# Shaping a minibinder to the sheet and helices of a GGDEF domain

This site on a GGDEF domain-containing protein from Clostridium poses a problem of mixed chemistry. Hydrophobic side chains on its strands and helices lie beside charged groups and exposed backbone, so a binder must cover the greasy surface without stranding polar atoms.

Target sequence: MHFLCDIDDFKNVNDKYGHECGDMILEKIANIIQKLVEGIGYAARWGGEEILILSENKYIDAYVLGEQIRKKIEDAAFSYEGEVISITITIGIGEVKDFLTREAILIADKNLYIGKRNGKNIVIK

Starting binder, a three-helix design of 63 residues: SEERKRRERRAFREYLDNLDYVSPNKGDQERFKEMMMEMFEEALNEYGVTMEQFIMLIRMMLR

Folding the sequences together gives this model.
């Protein structure tokens, strides 16, 4: 089973408090996730603000684990320059094999095309 | 073709080698890579996906 975690309103945090604050929040969230999945799953940063969790433990209820992660992050006290910052995440739960369809692959290909057209396919020295 | 599939496997393996892993434990990192390679192999063999399509499919789990 797979969990894709995305930090809610992270752009707003970076805009208000700066990227150093955002980086600190990301690091703390990653550490929370690592502790919660230790021995039952494996995690990597999948994008700038996304964390992918893989678990092969079939005895763990995916929703229970996802709620434990969400709740732990919601309850964590994030503090930056004397200010308390509330952070939440959104977690998608599923199996990649359930998304392996020709229709889903065409949608993924379209999403890749949109990204390249917006200048991401540019080499900058 | 089998040559294209070999190129996609090498590309994805290299991508996985360069991820920012949450755990500093090398065994945990290797297990993550093994699980991802197994899933990619299935998608590659069944649907002929590129590495980029597979990465996008994973991101679409939140959509």
């Amino acid at each position: 089973m797979h969990f894709l975690c995305d930090i809610d309103d992270f752009k707003n945090v970076n805009d208000k408090y700066g990227h150093e604050c955002g980086d600190m929040i990301l690091e703390k969230i990653a550490n929370i996730i690592q502790k919660l999945v230790e021995g039952i799953g494996y995690a990597a940063r999948w994008g700038g603000e996304e964390i992918l969790i893989l678990s092969e433990n079939k005895y763990i209820d995916a929703y229970v684990l996802g709620e434990q992660i969400r709740k732990k992050i919601e309850d964590a006290a994030f503090s930056y320059e004397g200010e308390v910052i509330s952070i939440t995440i959104t977690i998608g739960i599923g199996e990649v094999k359930d998304f392996l369809t020709r229709e889903a692959i065409l949608i993924a290909d379209k999403n890749l095309y949109i990204g390249k057209r917006n200048g991401k396919n540019i080499v900058i020295k | 073709s089998e040559e294209r599939k070999r190129r996609e496997r090498r590309a994805f393996r290299e991508y996985l080698d360069n991820l920012d892993y949450v755990s500093p434990n090398k065994g945990d990192q290797e297990r993550f890579k093994e699980m991802m390679m197994e899933m990619f192999e299935e998608a590659l063999n069944e649907y002929g996906v590129t590495m980029e399509q597979f990465i996008m499919l994973i991101r679409m789990m939140l959509r």

All structures and outcomes here are predictions from computation, with no experiment behind them. Each round makes several substitutions in the incumbent, the best design so far, and is judged against it.

## Round 1

Changing F to L at position 32 and M to I at position 56 gives a design that ranks worse. In helix 2, the smaller leucine keeps the target's Y42, A43, A44 and L54 but misses L52. In helix 3, isoleucine gives up methionine's packing on target A108, N111 and L112. Either loss could be responsible.

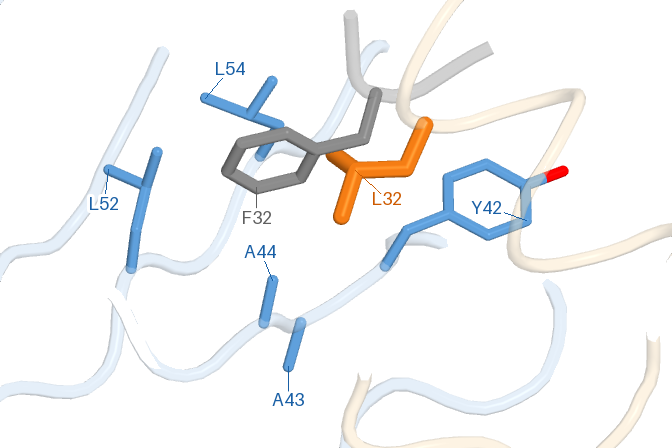
F to L at position 32 near target Y42, L52 and L54, with the old side chain gray, the new one orange and target residues blue. Dashes in these pictures mark polar contacts in a single prediction; a bond that most other predictions lack is treated as absent in the text.

## Round 2

With S to D at position 23 and V to Y at position 49, both in loops, computed binding goes down. Aspartate settles against target Q34, while tyrosine hydrogen-bonds to the backbone of target F99 and T101. However, the binder's Y47 loses target R102 and I105, so the new bulk may disturb existing packing.

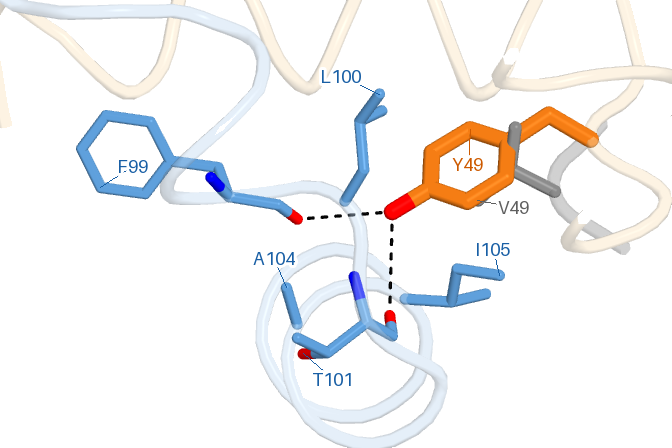
V to Y at position 49 beside target F99, L100, T101 and I105.

## Round 3

E to W at position 52, Q to S at position 53 and R to V at position 59 are together expected to reduce affinity. Along helix 3, serine gains a hydrogen bond to target D109, but tryptophan finds no lasting partner where glutamate met target L112. Valine cannot reproduce arginine's salt bridge to target E50, a plausible cost.

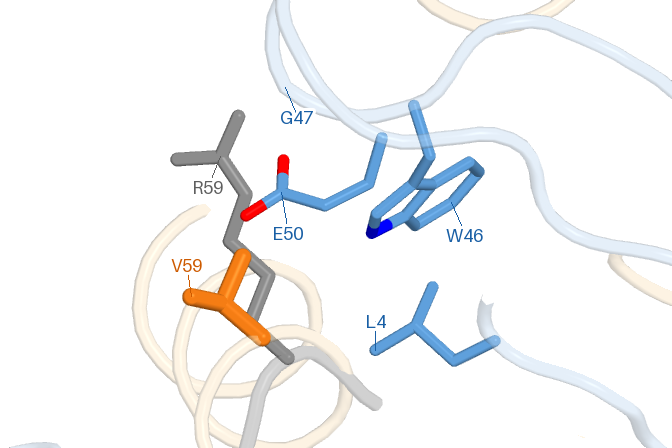
R to V at position 59 near target W46 and E50.

## Round 4

A variant with F to H at position 32, M to L at position 36 and F to I at position 54 scores far below the incumbent. It has no reliable placement on the target. The original side chains cover target L52, L54 and V96, hydrophobic ground that may suit polar histidine poorly.

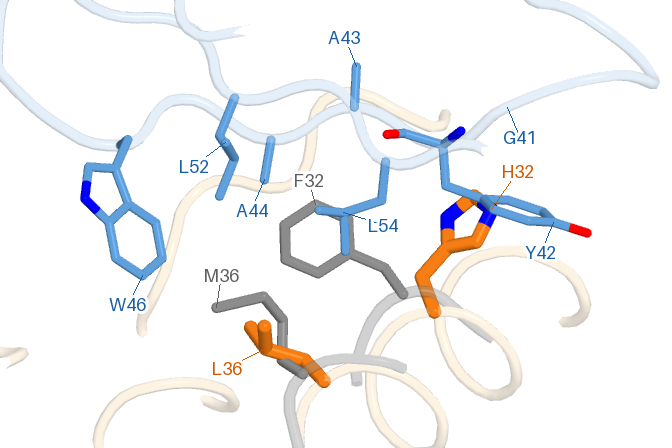
F to H at position 32 and M to L at position 36, overlaid on the earlier pose near target Y42, W46, L52 and L54.

## Round 5

Computed binding falls sharply with Y to H at position 21, D to E at position 28 and L to E at position 62. The binding mode becomes uncertain. The replaced residues rested on target A44, Y42 and L4, respectively. Glutamate at the binder's tail would bring negative charge near target E50, one possible source of trouble.

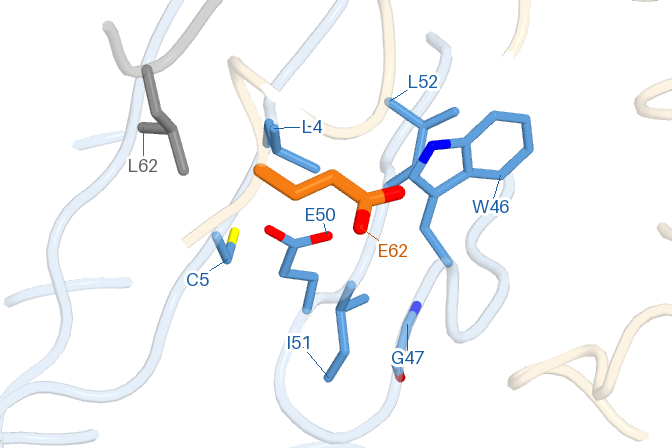
L to E at position 62, overlaid on the earlier pose near target L4, E50 and L52.

## Round 6

The combination of V to Q at position 22, M to S at position 56 and L to H at position 62 ranks far worse. No dependable complex emerges. Each substitution makes a hydrophobic contact residue polar, including the loop valine nestled against target A30, A43 and A44, which probably lessens the reward for burial.

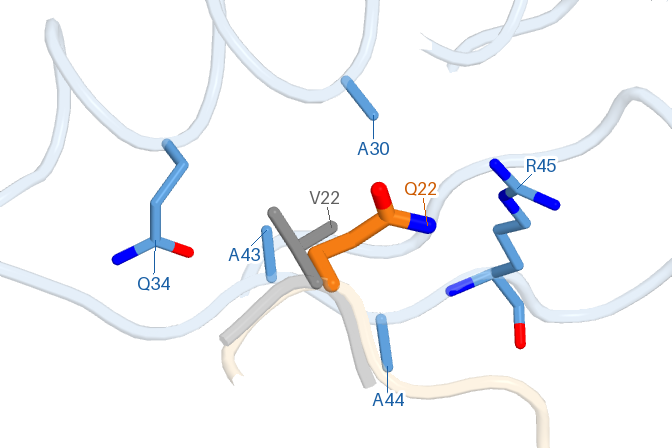
V to Q at position 22 among target A30, Q34, A43 and A44.

## Round 7

M to Y at position 56 with L to I at position 62 leaves the ranking about level, and the incumbent stays. Tyrosine makes no persistent contact, while isoleucine keeps target L4 and trades I91 and G92 for E50 and L112. The binder's Y47 and V49 also lose target I105. The contacts do not explain why this costs so little.

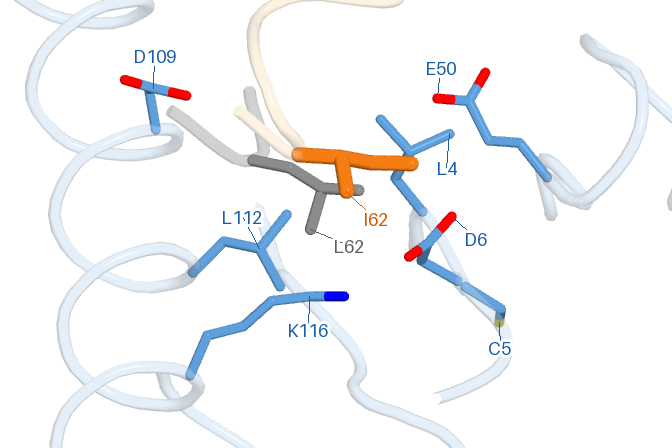
L to I at position 62 near target L4, E50 and L112, with the old binder overlaid on the new pose.

## Round 8

F to M at position 32 and M to L at position 60 score above the incumbent, and both are carried forward. Methionine retains all of phenylalanine's partners, including the target L52 that leucine missed, perhaps through its length and flexibility. In helix 3, the new leucine meets target I105 instead of I107 and A108. Neither substitution can be credited alone.

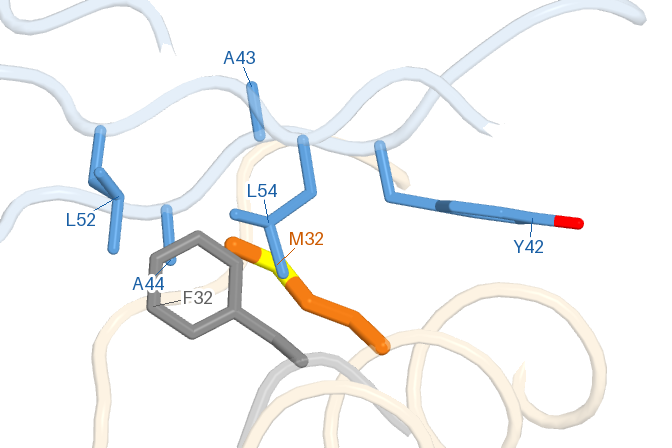
F to M at position 32 against target Y42, A44, L52 and L54.

## Round 9

V to F at position 22, M to E at position 56 and L to P at position 62 are expected to enhance affinity, and this variant becomes the incumbent. Phenylalanine keeps the backbone hydrogen bond to target A43 and extends the packing to I33, A44, R45 and I51, apparently filling space between helix and sheet.

The binder's M56 had no stable partner in the previous incumbent, whereas glutamate hydrogen-bonds to target N111. Proline lies on target F99 in place of leucine's L4 and L112. Elsewhere, binder F12 and Y15 gain interactions with target W46. Any of these could contribute.

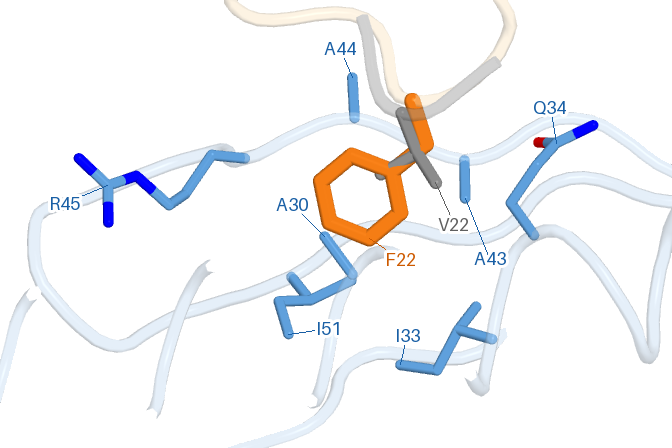
V to F at position 22 among target A30, I33, Q34, A43 and I51.

## Round 10

Pairing F to L at position 12 with Y to A at position 21 sends computed binding far down. The variant cannot be placed with confidence. Binder F12, in helix 1, had packed on target W46, and binder Y21 on target A44, so the lost aromatic surface may have supported this edge of the interface.

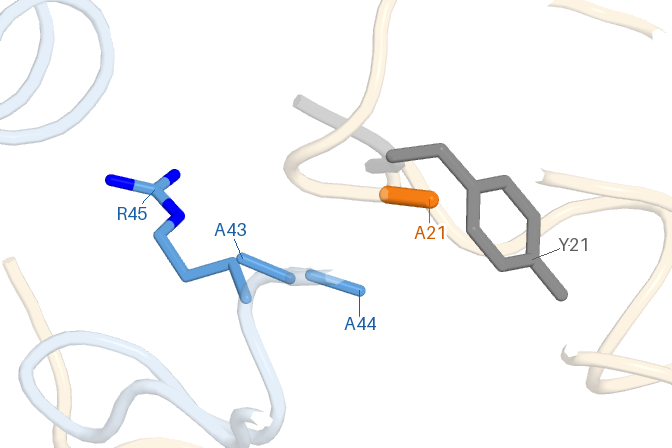
Y to A at position 21, overlaid on the earlier pose beside target A43, A44 and R45.

## Round 11

L to M at position 19 plus A to R at position 43 ranks much worse. The loop methionine still touches target W46, although binder F12 no longer does. Arginine in helix 2 lies against the like-charged target R102, and binder Y47 loses its packing and hydrogen bond with target L100. Crowding or repulsion may be involved.

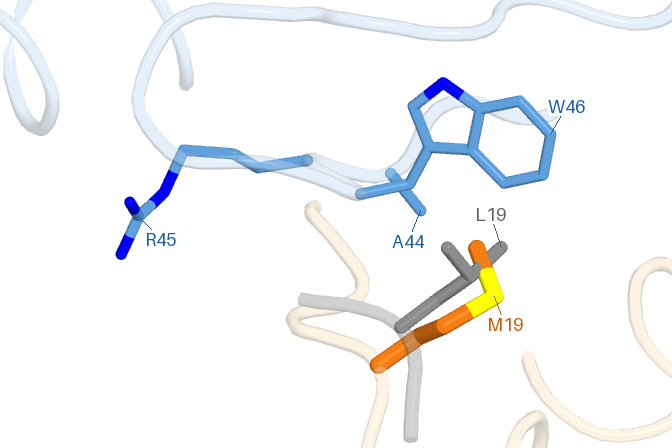
L to M at position 19 beside target R45 and W46.

## Round 12

Three substitutions in helix 2, M to V at position 36, M to V at position 39 and E to Y at position 42, score far below the incumbent. Binder V36 only grazes target L52 and L54, and binder V39 exchanges target H2, L54 and V96 for T101 and I105. Position 42 remains unengaged. The binder shifts, suggesting that valine is too short to seat this helix on the sheet.

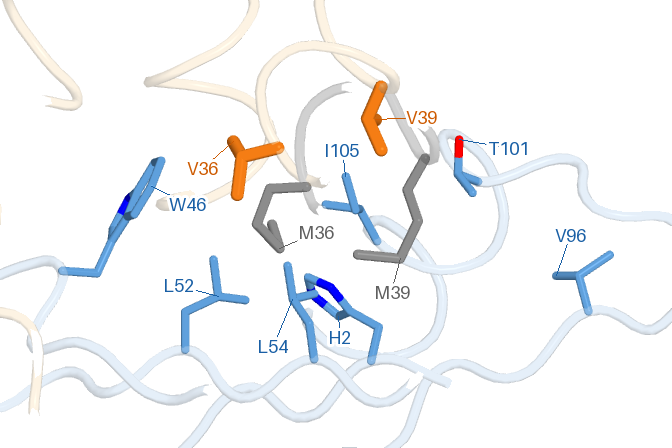
M to V at positions 36 and 39 near target H2, W46, L52, L54 and V96.

## Round 13

A large loss of affinity is predicted for L to Y at position 19, V to M at position 49 and E to I at position 56. No clear binding mode remains. The loop residues that touched target W46 and I105 both grow and may fit poorly, while isoleucine cannot make glutamate's hydrogen bond to target N111.

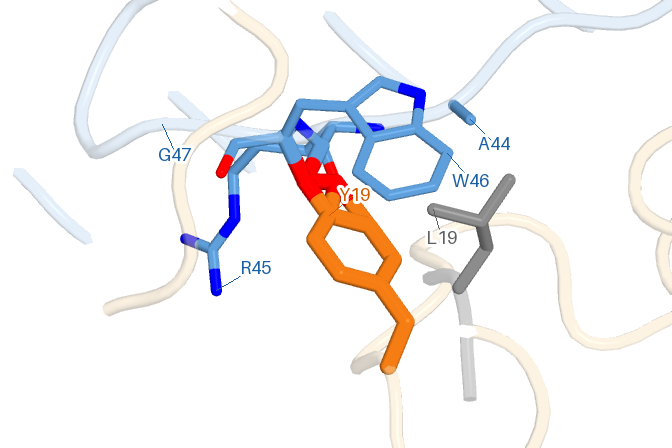
L to Y at position 19 near target R45, W46 and G47.

## Round 14

The design with Y to H at position 15, K to P at position 26 and R to K at position 31 ranks worse. Histidine scarcely reaches target W46 and lacks tyrosine's hydrogen bond to its backbone. Lysine stays on target Y42 but drops the salt bridge to target E56, suggesting that charge alone is insufficient. Position 26 has no regular target partner before or after.

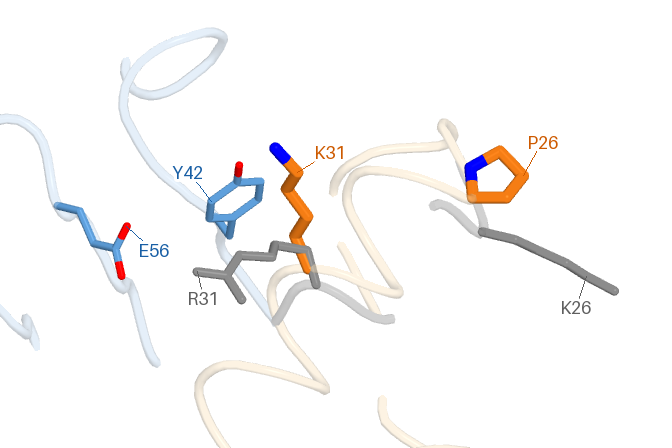
R to K at position 31 and K to P at position 26, shown with target Y42 and E56.

## Round 15

With Y to H at position 15 and F to L at position 22, computed binding drops steeply. Histidine packs on target W46, again without the hydrogen bond. Leucine keeps the backbone bond to target A43 but loses Q34 and I51, and the binder shifts. This is consistent with a pocket that favors a larger ring, though position 22 does not change alone.

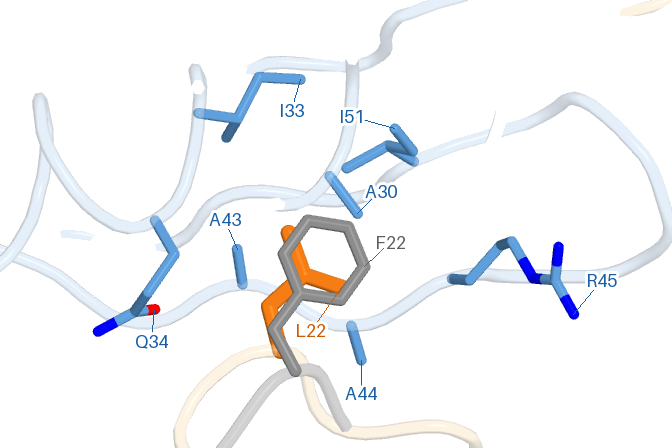
F to L at position 22 among target A30, I33, Q34 and I51.

## Round 16

M to I at position 32, E to D at position 42 and R to N at position 63 score well below the incumbent. The complex is too uncertain to read. Branched isoleucine may not match methionine's reach across the sheet, and neutral asparagine cannot replace the terminal arginine's salt bridges to target D6 and E50. Binder E42 had no consistent contact to lose.

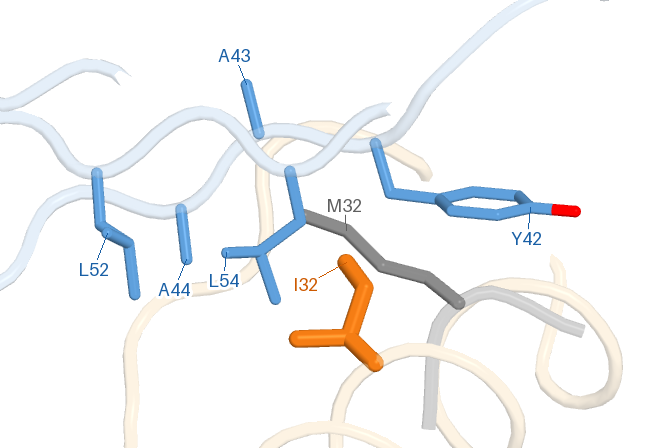
M to I at position 32 near target Y42, L52 and L54.

## Round 17

Y to Q at position 21, I to Q at position 55 and R to Q at position 59 are expected to reduce affinity greatly. No trustworthy pose results. Glutamine replaces a ring on target A44, a hydrophobic side chain on target W46 and the charge paired with target E50, and these losses may add up.

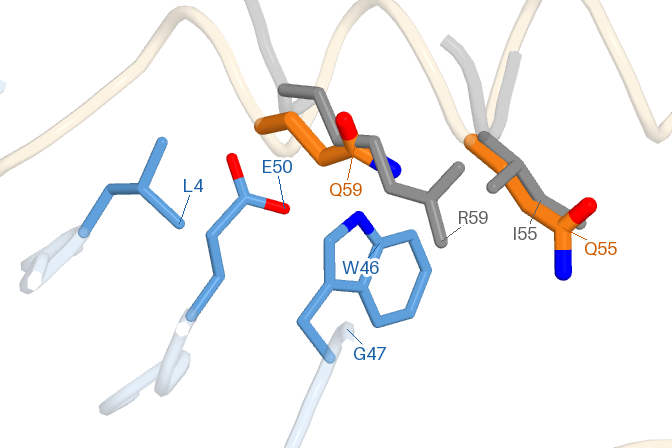
I to Q at position 55 and R to Q at position 59, overlaid on the earlier pose near target W46 and E50.

## What this target asks of a binder

The best design comes from round 9 and carries the binder substitutions from rounds 8 and 9: F22, M32, E56, L60 and P62. It ranks far better than the start, with a confidently predicted interface.

Final sequence: SEERKRRERRAFREYLDNLDYFSPNKGDQERMKEMMMEMFEEALNEYGVTMEQFIELIRLMPR

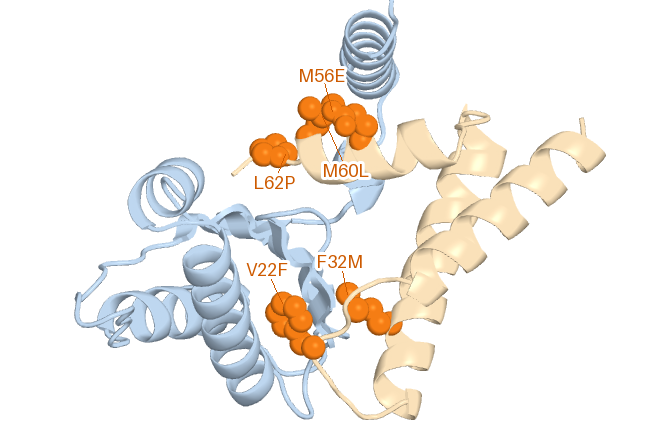
The final complex, with the target pale blue, the binder pale orange and side chains that differ from the start as orange spheres.

Although no substitution was tried alone, the predictions favor a broad hydrophobic core. Binder F22 fills the space beside target I33 and I51, with Y21 next to it on target A44. Long, flexible methionines at binder positions 32, 36 and 39 cover the sheet around target L52 and L54. Binder F12, Y15, L19 and I55 surround target W46, while binder Y47, V49, L57 and L60 pack along the target stretch from L100 to A108.

Around this core, the predictions favor well-placed polar partners: binder R31 for target E56, binder R59 and R63 for the acidic patch at target E50 and D6, and binder E56 for target N111. Binder positions 20 and 22 hydrogen-bond through their backbones to the target's strand edge.

They argue against shortening the core side chains or making them polar, giving up the arginine salt bridges, and adding bulk at binder positions 43 and 49, near Y47's hold on the target loop.